# Substitutions in a minibinder against a ChsH2 zinc ribbon protein

The target was a bacterial ChsH2 rubredoxin-like zinc ribbon domain-containing protein.

Target sequence: MQNATEQPNTIRSYYEGLANGVFRAIACKSCGRYTFPPTGCCEHCGSWNVEPAELSGEATLLFATHNITPACHPRFEKIAPYVYGHLQLKEGPIVQAIVVGVKATPQDLRELFERGPVPAKAETLQMDDLPVLAFRVTG

Starting binder sequence: DHFERFRRILRRRLRNHLRSLVRENGEVTEASIEFIQENMLPLDEKDFDRFLEKIERAFARRAQ

A model of the two together, with the target as the first chain:
Amino acid sequence: MQNATEQPNTIRSYYEGLANGVFRAIACKSCGRYTFPPTGCCEHCGSWNVEPAELSGEATLLFATHNITPACHPRFEKIAPYVYGHLQLKEGPIVQAIVVGVKATPQDLRELFERGPVPAKAETLQMDDLPVLAFRVTG
Amino acid sequence: DHFERFRRILRRRLRNHLRSLVRENGEVTEASIEFIQENMLPLDEKDFDRFLEKIERAFARRAQ
Repeated sequence: MQNATEQPNTIRSYYEGLANGVFRAIACKSCGRYTFPPTGCCEHCGSWNVEPAELSGEATLLFATHNITPACHPRFEKIAPYVYGHLQLKEGPIVQAIVVGVKATPQDLRELFERGPVPAKAETLQMDDLPVLAFRVTG
Repeated sequence: DHFERFRRILRRRLRNHLRSLVRENGEVTEASIEFIQENMLPLDEKDFDRFLEKIERAFARRAQ
């Protein structure tokens, strides 16, 4: 049994992973699907029978827009204007994140999607405090 | 539509996270708030204080 209070919690592990370029998730032993960001139970079926997993960082950008300045989230104010989007991860989850490698303008965002699907790769934005998950447009 | 579906996904994630946090006897810390805000609150949400109040109430109900 253990000592749940002495174990690294999922949130701490997630940010330690980001700081080292590792994208930690959980895999469900009951349904086989991934949950990201990680939690103690599967977001798809509710099972607590899960194990640690590391994701590839490969994704497809489904949607992108730019923020209204000033940023809504205080922590992101210093990086405004920024691109935010929804990403389909290779392993299944759909997430939101900061998007880098494209300018936060309507024209650049429109042009981005004109040539078809937009591949992206996870990377960590180092900040003064906790690191931030982002996705860089590739291709 | 995609945005309504995605908001439901985010709400489900939050609910799932709070279940997990309660079971681990976790506390609402600065890292917990950042984790929720970055991953489970639409990034264009403008009323951060109201969102925090909702999280605290939801956590309290589950922790009872």

All structures and effects on binding were computed rather than measured.

## 1. R12->D + R13->Y + R19->H

In the predictions, R12->D + R13->Y + R19->H appeared to compromise binding severely relative to the starting design. These helix 1 arginines had hydrogen-bonded to the target's backbone, and R13 had formed a salt bridge with target E43. The mutant could not be placed reliably, perhaps because it removed positive charge and added an acid near that glutamate.

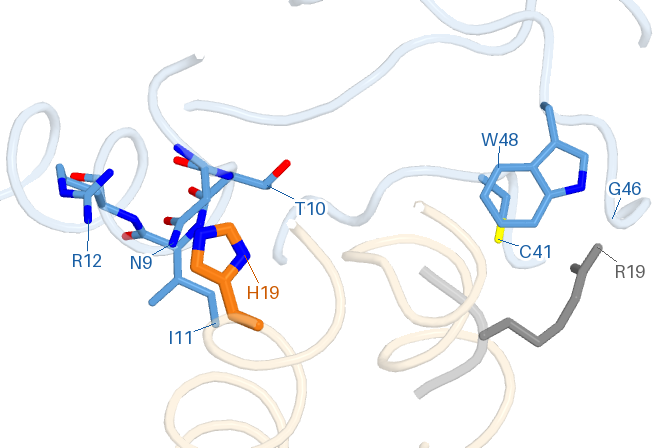
R19->H overlaid on the earlier pose, with the old side chain gray, the new one orange and target residues, including G46 and W48, blue. Each close-up shows one of several predicted models, with close polar atoms joined by dashes; only those that persist from model to model count as bonds in the text.

## 2. L10->Y + E34->A

Predicted engagement of the target waned with L10->Y + E34->A, so the starting design was retained. On helix 1, tyrosine hydrogen-bonded to target H86, V95 and Q96, where leucine had only grazed Q96. On helix 2, alanine gave up a salt bridge to target R75 and a hydrogen bond to target H73. Binder H2 also lost its hydrogen bond to target H86, and these losses may have outweighed the gains.

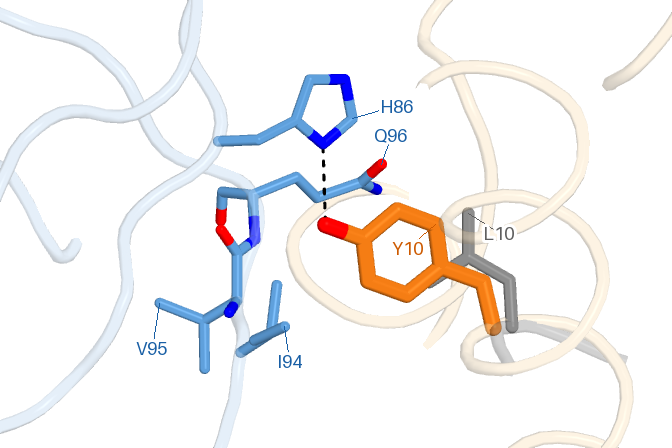
L10->Y beside target H86, V95 and Q96.

## 3. R13->K + N16->A + A31->W

The binder carrying R13->K + N16->A + A31->W was predicted to outperform the starting design and became the best design so far. Lysine kept the salt bridge to target E43 and added a hydrogen bond to the target's F36 backbone. Alanine 16 shed asparagine's hydrogen bonds but rested against target T39 and E43. On helix 2, tryptophan spread over target M1, A4, Q7, I11, Y15 and L130, a surface alanine had scarcely reached. Covering it plausibly helped, although the three effects were not separated.

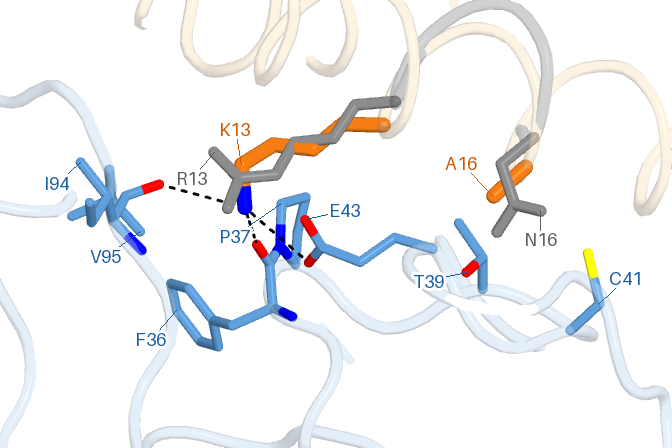
R13->K + N16->A among target F36, T39, E43 and I94.

## 4. A16->E + T29->M + W31->M

Adding A16->E + T29->M + W31->M to this design caused a large predicted loss of binding, and no dependable pose emerged. Glutamate may have been repelled by target E43, while the methionines probably replaced neither the hydrogen bond from loop residue T29 to target Q7 nor tryptophan's broad packing.

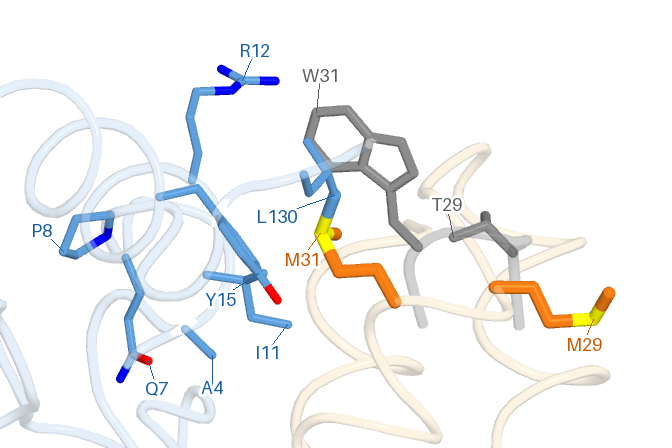
T29->M + W31->M with target Q7, I11 and Y15.

## 5. T29->V + W31->N + S32->V

The affinity of the T29->V + W31->N + S32->V mutant was estimated to be far below that of the best design so far. Of tryptophan's target partners, the small, polar asparagine kept only L130. Valine 29 traded the hydrogen bond to target Q7 for contact with target N9, and valine 32 settled against target I11, apparently too little compensation.

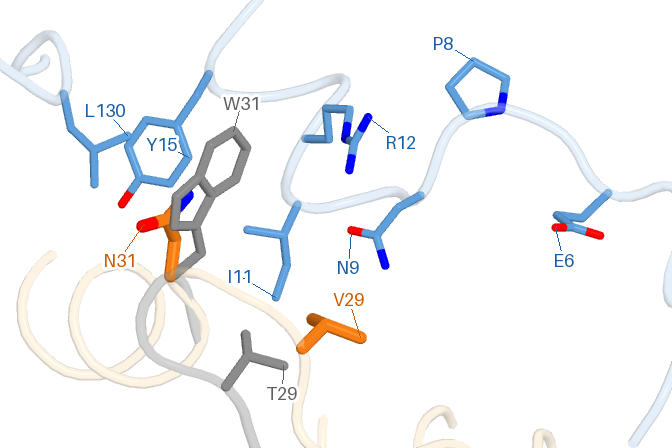
T29->V + W31->N with target N9, I11 and L130.

## 6. F6->D + R19->E + E24->W

The F6->D + R19->E + E24->W mutant was expected to lose much of its affinity, and its placement was uncertain. On helix 1, F6 had lain against target strand residues H86, I94, V95 and Q96, where burying an aspartate would probably be costly. Binder R19 and E24 had hydrogen-bonded to the target backbone at G46 and N9, respectively, so all three substitutions endangered contacts.

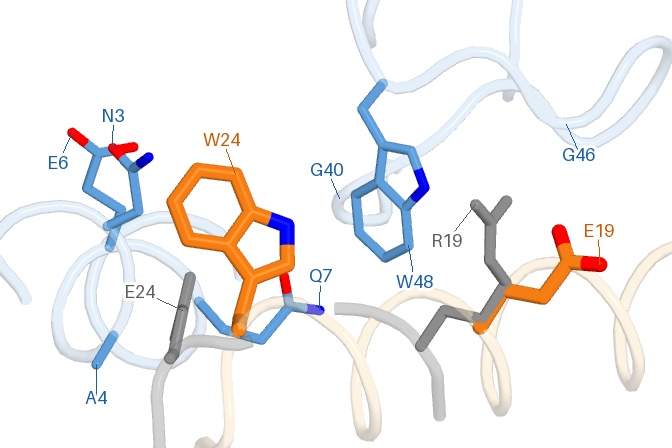
R19->E + E24->W with target Q7, G46 and W48.

## 7. F6->K + K13->R

As modelled, F6->K + K13->R appeared to weaken binding greatly, leaving no well-defined complex. Arginine 13 had been accommodated in the starting design, so suspicion fell more on the charged lysine replacing an aromatic ring against the target's strands.

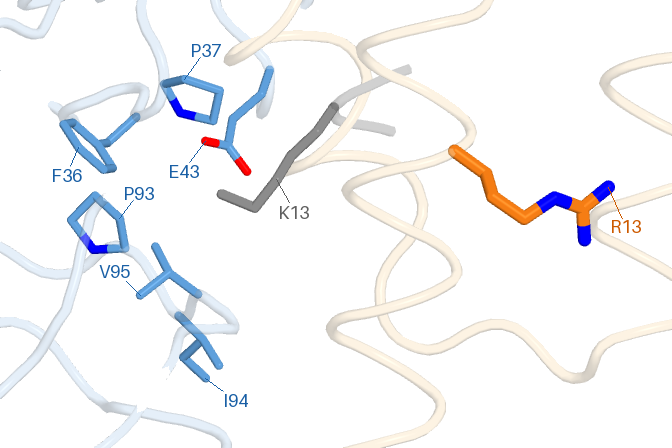
K13->R superimposed on the earlier pose, near target F36, E43 and I94.

## 8. N39->V + M40->F + F48->W

Computed engagement fell sharply with N39->V + M40->F + F48->W. On helix 2, valine kept contact with target P37 and gained a backbone hydrogen bond to target Q96, but lost asparagine's bond to target Y14. The larger rings added little: phenylalanine 40 merely brushed target Q96, and the helix 3 tryptophan found no lasting partner. Binder L21, E24 and T29 also lost contacts, a distant effect that the local changes did not explain.

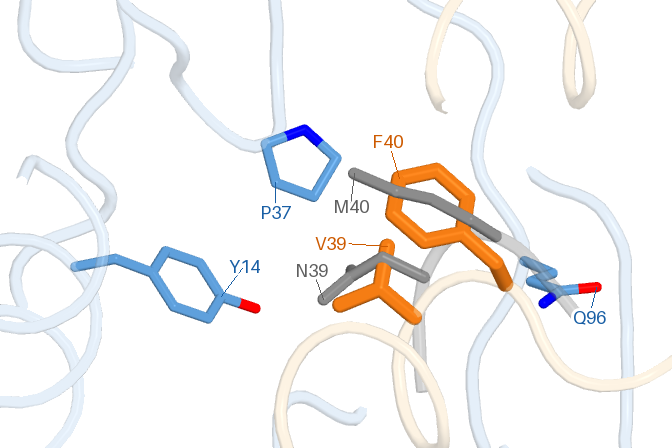
N39->V + M40->F beside target Y14, P37 and Q96.

## 9. I9->R + W31->H + F35->S

The binder carrying I9->R + W31->H + F35->S fell far short of the best design so far in predicted binding and had no reliable pose. I9 had touched target I94, and F35 had nestled against target I11, Y14, Y15 and P37. Making these positions and W31 more polar probably stripped hydrophobic packing from both helices.

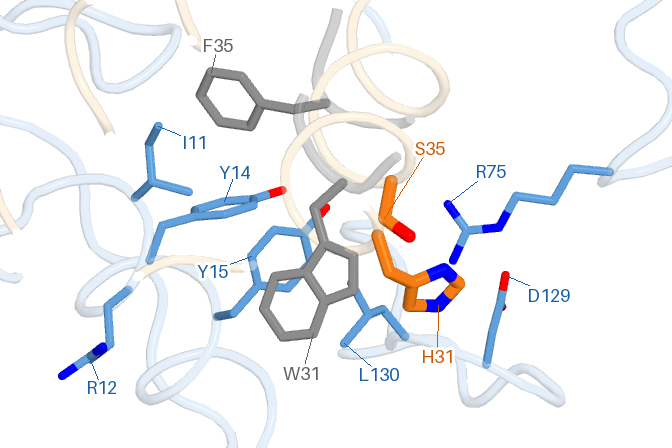
W31->H + F35->S with target I11, Y14 and Y15.

## 10. S20->F + E24->W

Taking on S20->F + E24->W brought a steep loss of modelled binding. Both original helix 1 residues had hydrogen-bonded to the target backbone, S20 at G40 and E24 at N9. Bulky rings may fit poorly there, although no trustworthy pose was available to confirm this.

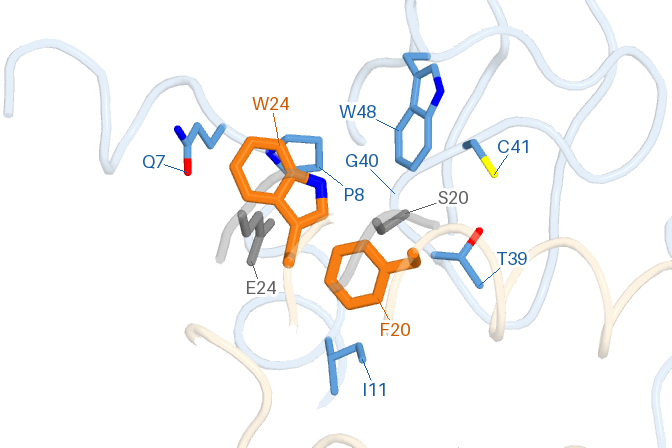
S20->F + E24->W with target P8, T39 and G40.

## 11. R5->V + R19->L + S32->K

Affinity with R5->V + R19->L + S32->K was estimated to be much lower than that of the best design so far. Leucine 19 still met target W48 but lost arginine's contact with target C41 and its hydrogen bond to the target's G46 backbone, suggesting that a long donor side chain was useful there. Valine 5 lost a marginal contact with target I94. Lysine 32 leaned on target P8 and I11, possibly displacing binder L21 and H17, which lost those partners.

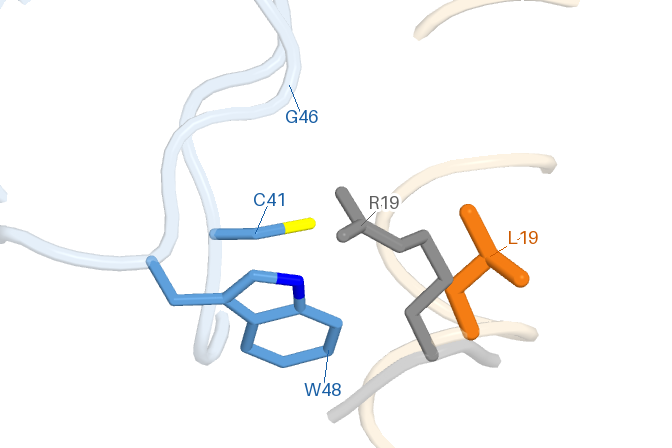
R19->L beside target C41, G46 and W48.

## 12. F6->I + K13->T + M40->K

The F6->I + K13->T + M40->K mutant was predicted to suffer a large drop in affinity, with its orientation unresolved. Isoleucine lacked the flat ring that had covered the target's strands, and the short, neutral threonine could not form a salt bridge with target E43. Binder M40 had made only glancing contacts, so the part played by its replacement was unclear.

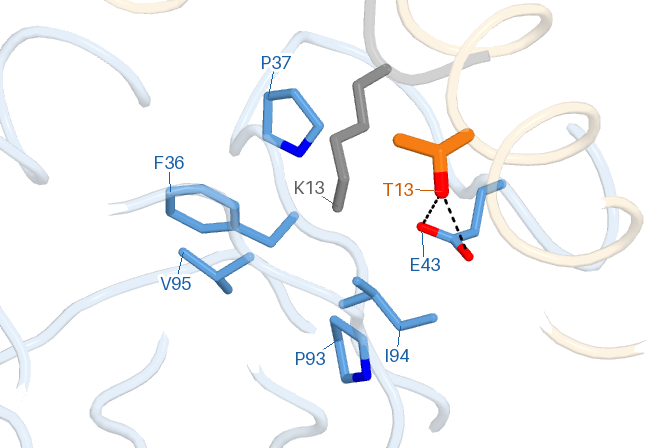
K13->T with target F36, E43 and I94.

## 13. K13->R + W31->A

In the calculations, K13->R + W31->A, which restored two starting residues, appeared to compromise binding. Arginine preserved lysine's salt bridge and both hydrogen bonds to the target backbone, whereas alanine only skimmed target I11 and Y15. Lost tryptophan packing was therefore the likelier cause.

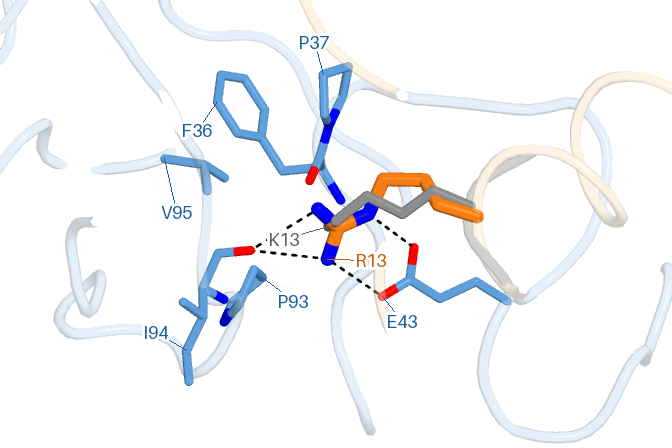
K13->R beside target F36, E43 and I94.

## 14. A16->N + W31->A + Q37->K

Predicted engagement waned drastically with A16->N + W31->A + Q37->K. Alanine again vacated most of the tryptophan site, and asparagine 16 exchanged contact with target T39 for C41 without recovering its original hydrogen bonds. On helix 2, lysine lost glutamine's hydrogen bond to the target's C72 backbone and most of its contact with target H73. These losses may have compounded one another.

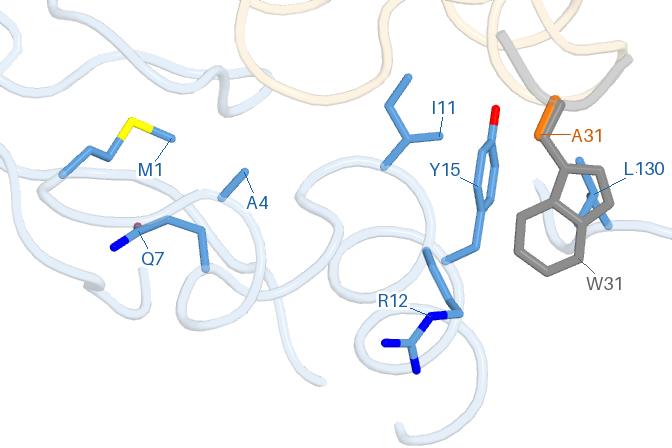
W31->A facing target Q7, I11, Y15 and L130.

## 15. Q37->R + N39->F

The binder carrying Q37->R + N39->F outperformed the best design so far in predicted binding, and both substitutions were kept. Unlike lysine, arginine retained the bond to the target's C72 backbone, and it extended packing from target H73 to P74. Phenylalanine gave up a hydrogen bond but lay against target Y14, F36 and P37, a ring-rich patch that valine had only partly reached. The added packing may have offset the loss of binder E38's salt bridge to target R75 and of hydrogen bonds to target Y15.

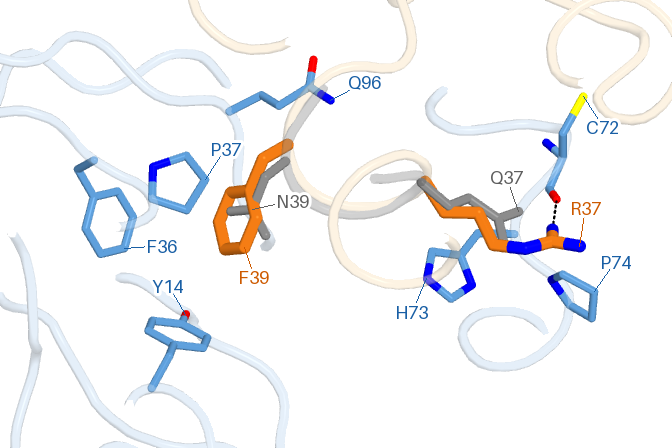
Q37->R + N39->F with target Y14, F36, C72 and H73.

## 16. K13->R + E24->D + W31->E

Introducing K13->R + E24->D + W31->E into the updated design produced a large predicted loss of binding. Arginine again maintained lysine's polar contacts, but the shorter aspartate no longer reached target P8. Glutamate 31 kept only a faint contact with target I11, suggesting that an acid was ill suited to this largely hydrophobic site.

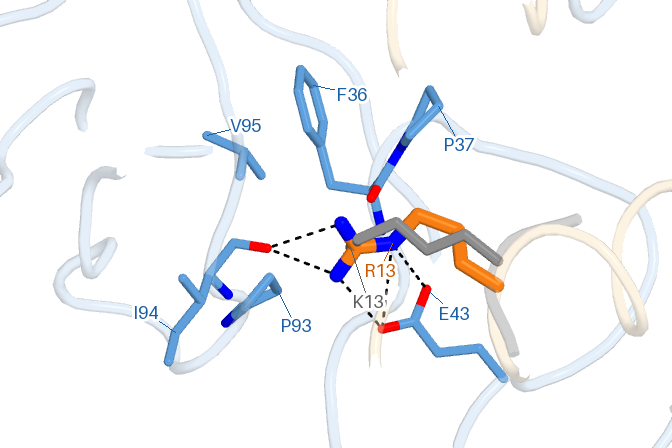
K13->R among target F36, P37, E43 and I94.

## The best design and what the target favored

The best design overall carried R13->K + N16->A + A31->W + Q37->R + N39->F and was predicted to bind far better than the starting design.

Final sequence: DHFERFRRILRRKLRAHLRSLVRENGEVTEWSIEFIREFMLPLDEKDFDRFLEKIERAFARRAQ

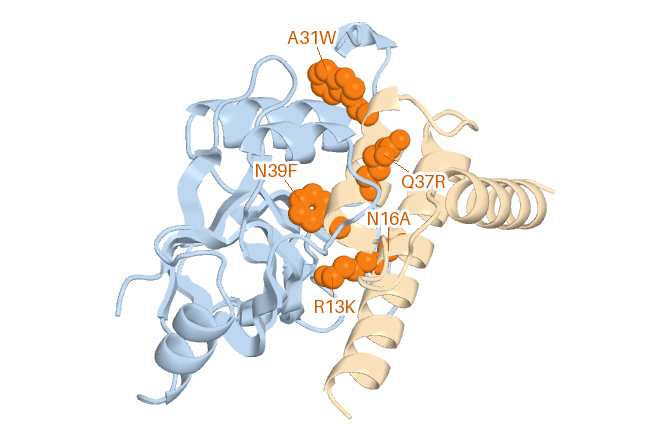
The final complex, with the target pale blue, the binder pale orange and the substituted side chains as orange spheres.

The predictions favored an interface carried by two binder helices, although no substitution was tested alone. On helix 1, they favored an aromatic F6 against the target's strands, a positive residue at 13 and a small A16 near target E43, and R19 and S20 hydrogen-bonding to the target backbone. On helix 2, they favored large aromatics: W31 over target I11, Y15 and L130, and F35 and F39 around target Y14 and P37. Binder E34 and R37 supplied polar contacts to the target from C72 to R75.

The predictions argued against combinations that shrank W31, put a charge at position 6, placed acids near target E43, removed the polar contacts of positions 13, 19, 34 or 37, or set bulky rings at positions 20 and 24.